# Shaping a nanobody against E. coli YtfP

YtfP is an Escherichia coli protein of the gamma-glutamylcyclotransferase family. The site considered here is a set of strands and a neighboring loop, offering exposed backbone, charged side chains and rings to pack against.

The target sequence is: MRIFVYGSLRHKQGNSHWMTNAQLLGDFSIDNYQLYSLGHYPGAVPGNGTVHGEVYRIDNATLAELDALRTRGGEYARQLIQTPYGSAWMYVYQRPVDGLKLIESGDWLDRDK

The binder is a nanobody (VHH) that starts as: QVQLQESGGGLVQAGGSLRLSCTTSGFTFSRAIHSWFRQAPGEEREFVGAINRDDGRTDYADSVKGRFTISRDNAKNTFYLQMNSLKTEDTAVYYCAAYTIGYEPGRRSRFYWGQGTQVTVSS

All structures and binding effects described here come from computation, and none is an experimental result. Residues are numbered sequentially along each chain, without an antibody numbering scheme.

In the starting model, binder residues I33, F47, A50, Y99 and F111 gather around the target loop from T83 to G86. The nanobody's second binding loop, CDR2, meets the target strand around L24 to D27, while CDR3 follows it onward to D31. Each variant is made from the best design so far, the incumbent, and compared with it.

1. What does I33T/R57L/D59M do to the starting design? Predicted affinity decreases sharply. In the incumbent, binder I33 rests on target P84 and Y85, binder R57 hydrogen bonds to the backbone of target L24, and binder D59 forms salt bridges with target R2 and R57. Leucine and methionine cannot supply those polar interactions, but the variant has no reliable pose, and the blame cannot be divided.

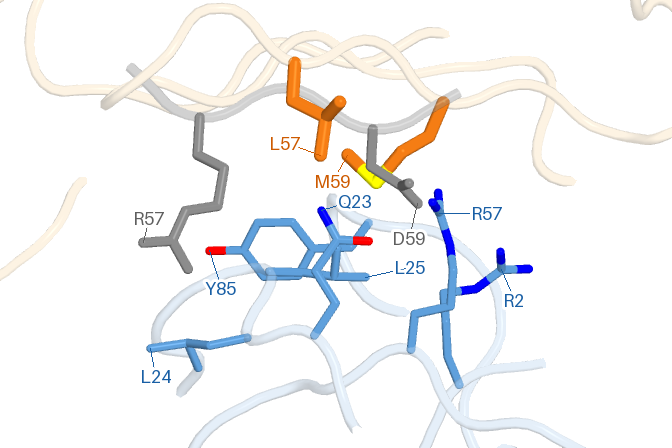
Binder changes D59M and R57L, with old side chains in gray and new ones in orange, appear with target R2, Q23, L24, L25, R57 and Y85 in blue. The close-ups each come from a single predicted structure, whose polar contacts are dashed; some don't hold up in repeat predictions, and the text doesn't count them.

2. How does E104S/F111L fare in CDR3? Predicted binding is much weaker, and the model cannot place the nanobody with confidence. Binder E104 has no stable target contact beforehand, whereas binder F111 lies against target T83 and P84. Losing that aromatic surface is the likelier cause, though an indirect role for the glutamate remains possible.

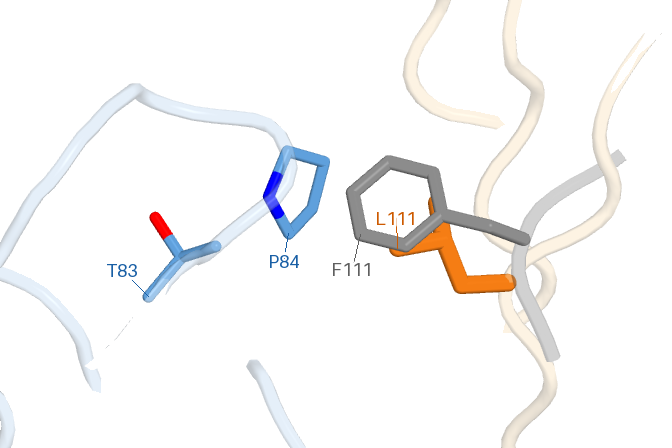
Binder change F111L is shown with target T83 and P84.

3. What about I101K/Y103N/R108K? The combination is predicted to weaken binding greatly. Binder K101 trades packing against target D27 and F28 for a salt bridge to D27, and binder N103 loses the tyrosine's contacts with target D27 and H52. Binder K108 hydrogen bonds to target N48, while the salt bridge to target D31 passes to binder R110. The new charge pairs apparently cannot repay the lost packing.

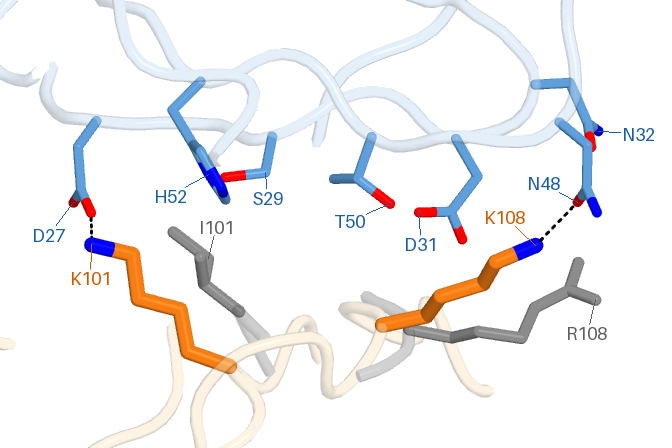
Binder changes R108K and I101K appear with target D27, S29, D31, N32, N48, T50 and H52.

4. What follows from I33H/N52V? The pair is predicted to be strongly deleterious, and no dependable pose emerges. Both original binder residues touch target Y85, and N52 also hydrogen bonds to the backbone of target L25. Valine's side chain cannot make that bond, and the more polar histidine may be a poor substitute for isoleucine.

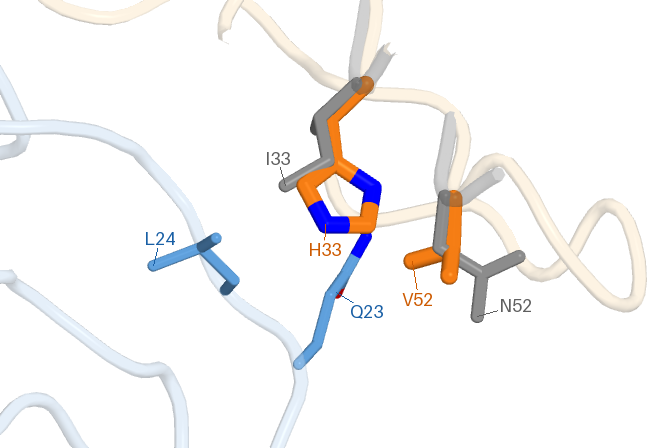
Binder changes I33H and N52V appear with target Q23 and L24, with the old binder overlaid on the new pose.

5. How do the larger side chains of I33W/A50M perform? They are predicted to diminish binding severely. Binder I33 and A50 both sit against target Y85 in the incumbent, so extra bulk may crowd an already filled space. The variant's placement is too uncertain to confirm this.

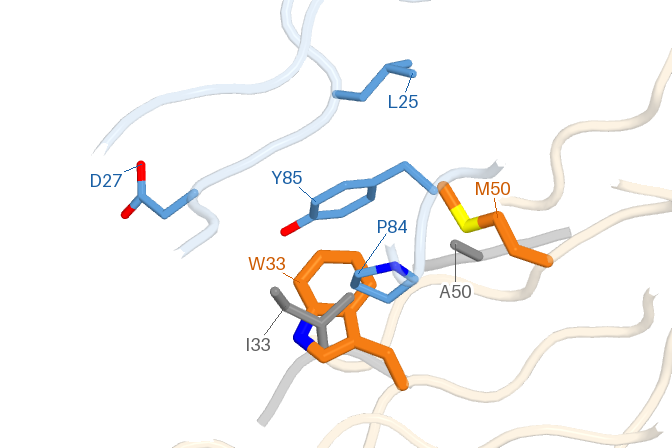
Binder changes I33W and A50M are drawn with target L25, D27, P84 and Y85.

6. What is the effect of S35I/T58Q/S109R? Predicted affinity decreases. Binder I35 touches target P84 but lacks the serine's hydrogen bond to its backbone, binder R109 loses the backbone bond to target D31, and binder position 58 has little contact either way. The nanobody shifts, bringing its framework against target Q82 and giving up contacts at target R2, L25 and Y85. The serines may help hold the original alignment.

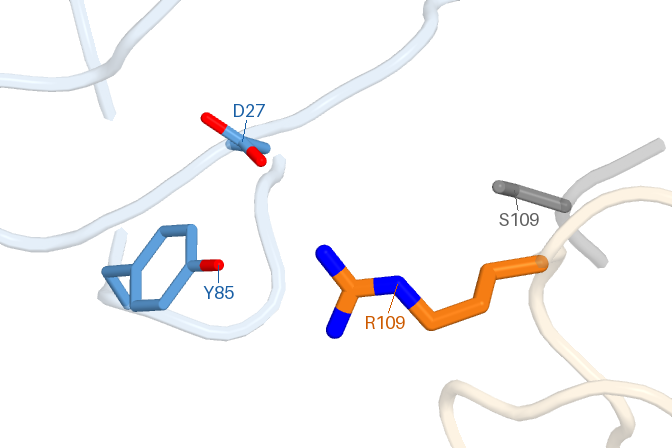
Binder change S109R appears with target D27 and Y85, with the old binder overlaid on the new pose.

7. Where does R108K/S109N lead? Predicted binding is slightly stronger, and this variant becomes the incumbent. Binder K108 gives up the arginine's salt bridge to target D31. Binder N109, however, keeps its backbone bond to D31 and adds hydrogen bonding to that residue and to the backbone of target S29, packing against both. The amide's longer reach plausibly outweighs the lost charge pair.

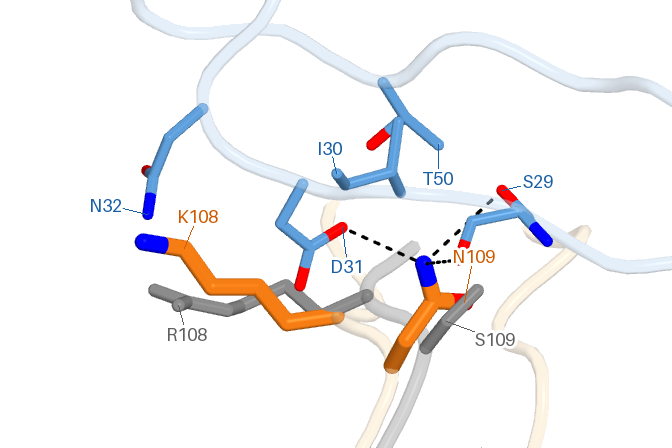
Binder changes S109N and R108K are shown with target S29, I30, D31, N32 and T50.

8. How does the new incumbent respond to I33V/F111L? Predicted affinity decreases steeply, leaving no trustworthy pose. Both changes trim binder side chains that cover target P84, with I33 also reaching target Y85 and F111 reaching target T83. Thinner packing around this loop is a reasonable explanation.

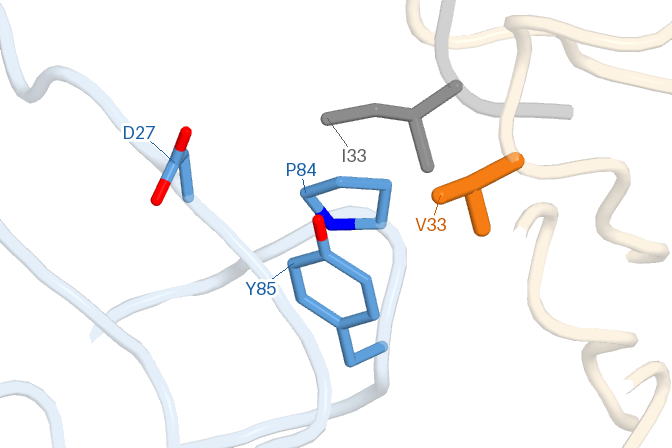
Binder change I33V is drawn with target D27, P84 and Y85.

9. What does Y99L do alone? It is predicted to weaken binding greatly. Binder Y99 spans target F28 and P84 and hydrogen bonds to the backbone of target S29. Leucine has neither the ring nor the hydroxyl, and with the variant's pose unresolved, this result alone cannot say which matters more.

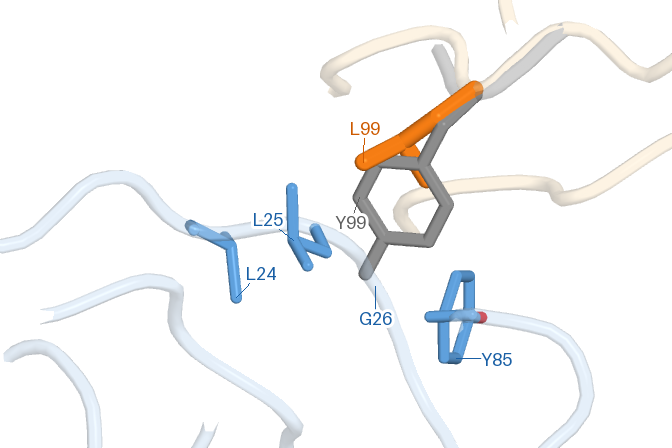
Binder change Y99L appears with target L24, L25, G26 and Y85, with the old binder overlaid on the new pose.

10. And I33V by itself? Predicted binding is far weaker. Binder V33 still touches target P84 but no longer reaches Y85. Despite some new contacts elsewhere, binder A50 also leaves target Y85, and binder N52 loses its bond to the target L25 backbone. One carbon atom seems to help seat the wider interface, and its removal could be enough to explain variant 8.

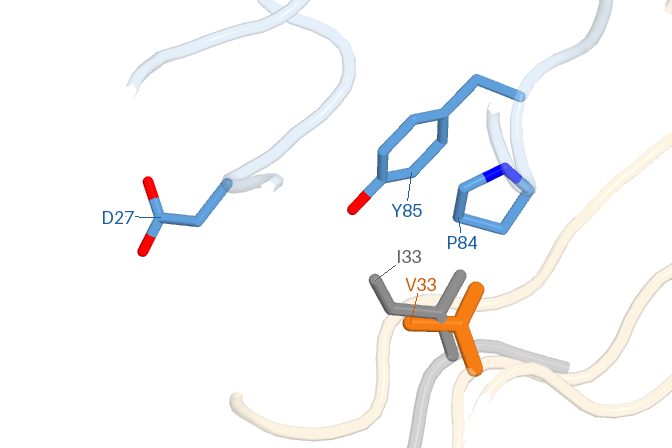
Binder change I33V is shown with target D27, P84 and Y85.

11. What comes of I33L/K108Y/N109G? The set is predicted to be highly deleterious, with no convincing placement on the target. Leucine alters the branching that meets target P84 and Y85, and glycine removes the amide that engages target S29 and D31. Binder K108 only grazes the target beforehand, making the other changes the more obvious suspects.

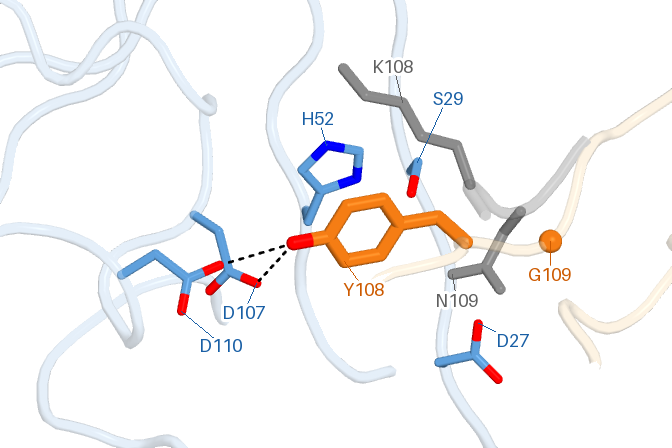
Binder changes N109G and K108Y appear with target D27, S29, H52, D107 and D110, with the old binder overlaid on the new pose.

12. How does Y99H/N109S compare? It is predicted to diminish binding. Binder H99 keeps a ring against target F28 and P84 but loses the bond to the target S29 backbone. Binder S109 still bonds to target S29 and, through its own backbone, to D31, yet lacks the asparagine's packing and side-chain bond to D31. Either change could contribute.

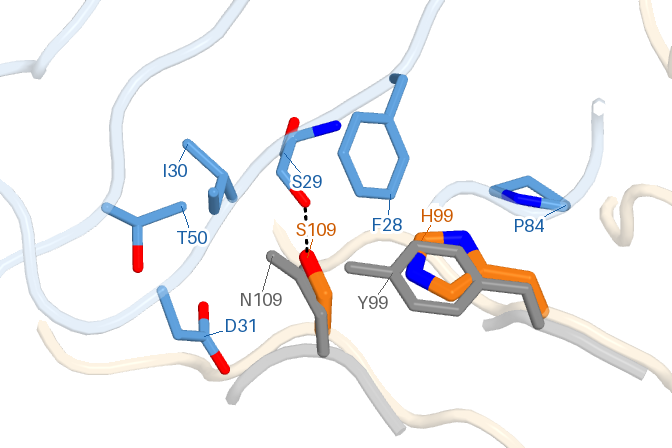
Binder changes N109S and Y99H are drawn with target F28, S29, I30, D31, T50 and P84.

13. What happens with Y99F? The change is predicted to be about neutral, and the incumbent keeps its tyrosine. Binder F99 preserves the packing against target F28 and P84 without the hydrogen bond to target S29. Read alongside Y99L, this suggests that the aromatic ring does most of the work and the hydroxyl is dispensable.

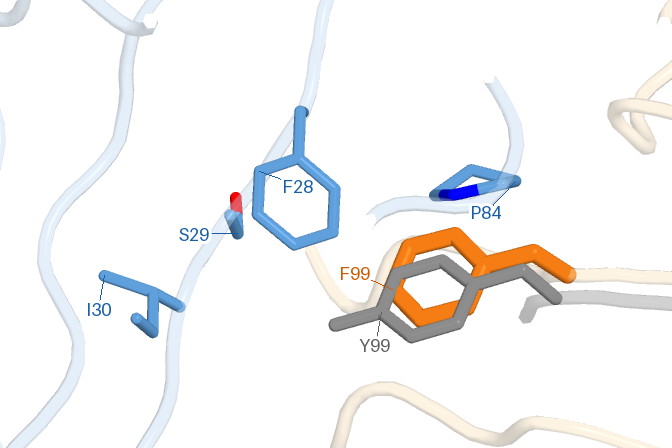
Binder change Y99F is shown with target F28, S29, I30 and P84.

14. What does R53N/Y99I bring? Predicted affinity decreases sharply, and the pose becomes uncertain. Binder position 53 loses the charge that pairs with target D27, while position 99 loses its ring. The result fits the Y99L outcome, so it says little about the salt bridge's own worth.

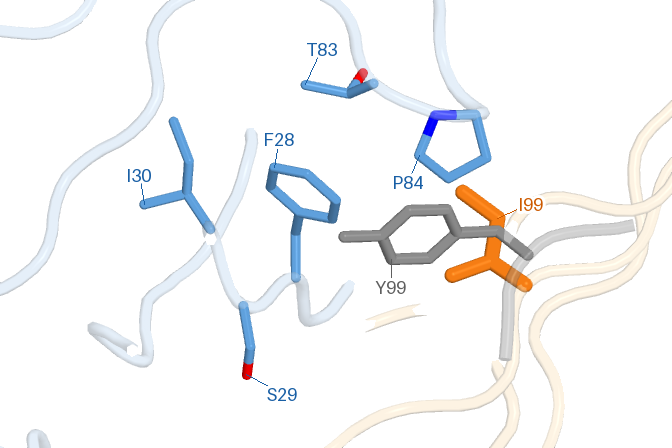
Binder change Y99I appears with target F28, S29, I30, T83 and P84.

15. How does the binder take R57M? This change is predicted to weaken binding severely, and the model settles on no reliable arrangement. Binder R57 hydrogen bonds to the backbone of target L24. Methionine is also long and flexible but has no charge or side-chain donor, so length alone appears insufficient.

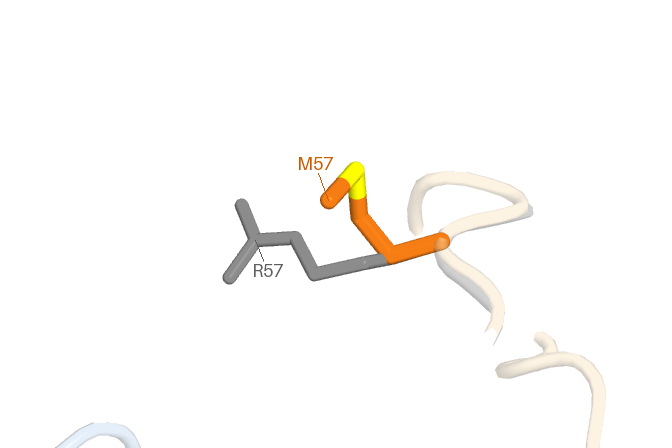
Binder change R57M is shown with the old binder overlaid on the new pose and no target residue near enough to draw.

16. What is the result of D54N? Predicted affinity increases, and the change joins the incumbent. Binder D54 has no steady contact just beforehand, though it lies near the like-charged target D27 in the starting model. Binder N54 hydrogen bonds to the backbone of that aspartate. A similarly sized neutral amide probably helps by supplying a donor and easing repulsion.

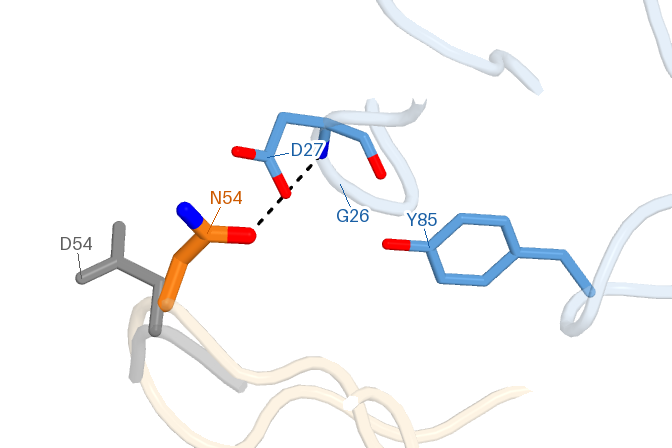
Binder change D54N is drawn with target G26, D27 and Y85.

17. How does D55G/N109S turn out? Predicted binding is much weaker. Binder S109 retains only its backbone bond to target D31, and binder N54 loses its bond to target D27. Binder position 55 makes no lasting target contact in either form, but glycine might loosen CDR2 and compound the loss at position 109.

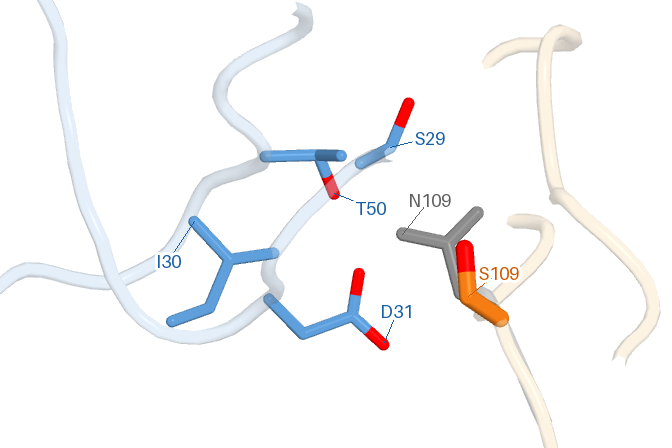
Binder change N109S appears with target S29, I30, D31 and T50.

18. What does R31K/G102S/F111W do? It is predicted to boost binding, and all three changes carry forward. Binder W111 covers target T83 and P84 with a larger ring system, binder S102 just brushes target H52, and binder K31 has no steady contact. Binder I101 and Y103 also gain packing against target S29 and H52, respectively. Broader aromatic contact or a better seated CDR3 could be responsible, but no change is tested alone.

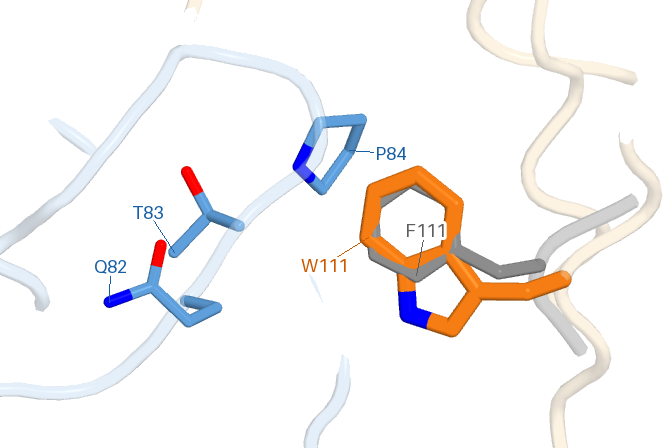
Binder change F111W is shown with target Q82, T83 and P84.

19. How does R57F/Y99T/N109M fare? Predicted affinity decreases, so the incumbent stays. Binder F57 rests on target Q23 and L25 instead of bonding to L24, binder T99 keeps only the contact with target P84, and binder M109 leaves target S29 and D31 for F28. Binder D59 also loses its salt bridge to target R2. The new nonpolar contacts seem to compensate only in part.

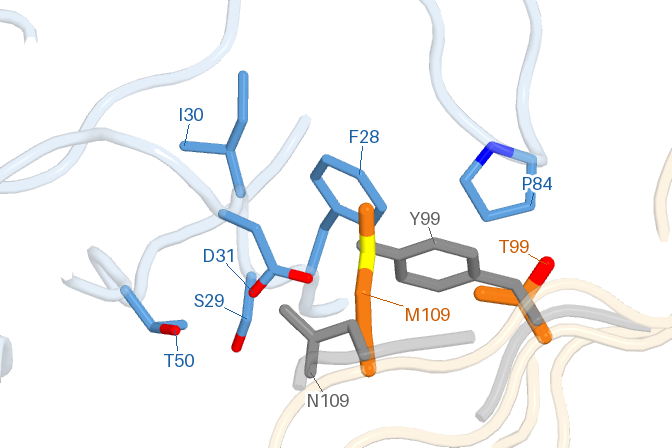
Binder changes N109M and Y99T are drawn with target F28, S29, I30, D31, T50 and P84.

The best design overall is variant 18, which carries R31K/D54N/G102S/R108K/S109N/F111W relative to the start. Its predicted binding is far stronger than the starting design's, and its interface is modelled with confidence.

Its sequence is: QVQLQESGGGLVQAGGSLRLSCTTSGFTFSKAIHSWFRQAPGEEREFVGAINRNDGRTDYADSVKGRFTISRDNAKNTFYLQMNSLKTEDTAVYYCAAYTISYEPGRKNRWYWGQGTQVTVSS

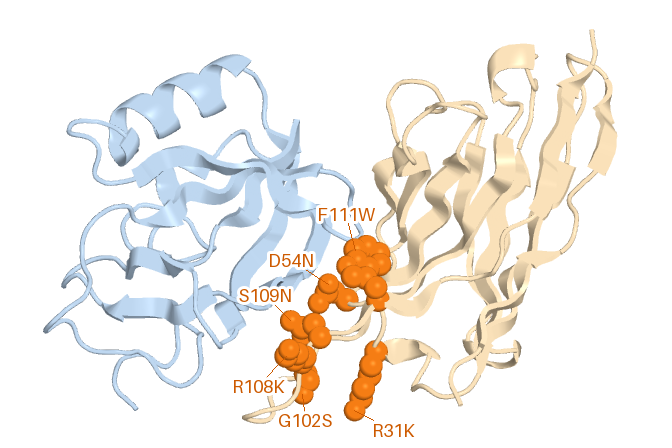
The whole final complex shows the target in pale blue and the binder in pale orange, with side chains that differ from the start as orange spheres.

Around the target's T83 to G86 loop, the predictions favor closely fitted nonpolar packing. That means isoleucine at binder position 33, where even valine is costly, tyrosine or phenylalanine at 99, and an aromatic at 111, with tryptophan in the best design. Binder S35, F47 and A50 complete this surface, although none is tested alone.

Along the target strands, the predictions favor hydrogen bonding, much of it to exposed backbone. Binder R57 meets target L24, and asparagines at binder positions 52, 54 and 109 meet target L25, D27 and S29, with the last also engaging D31. The best design also keeps binder R53 paired with target D27, binder D59 paired with target R2 and R57, and the packing of binder I101 and Y103.

The predictions argue against aliphatic replacements for the rings at binder positions 99 and 111, reshaping the side chains against target Y85, placing an acid at binder position 54, and exchanging the strand's polar partners for hydrophobic ones.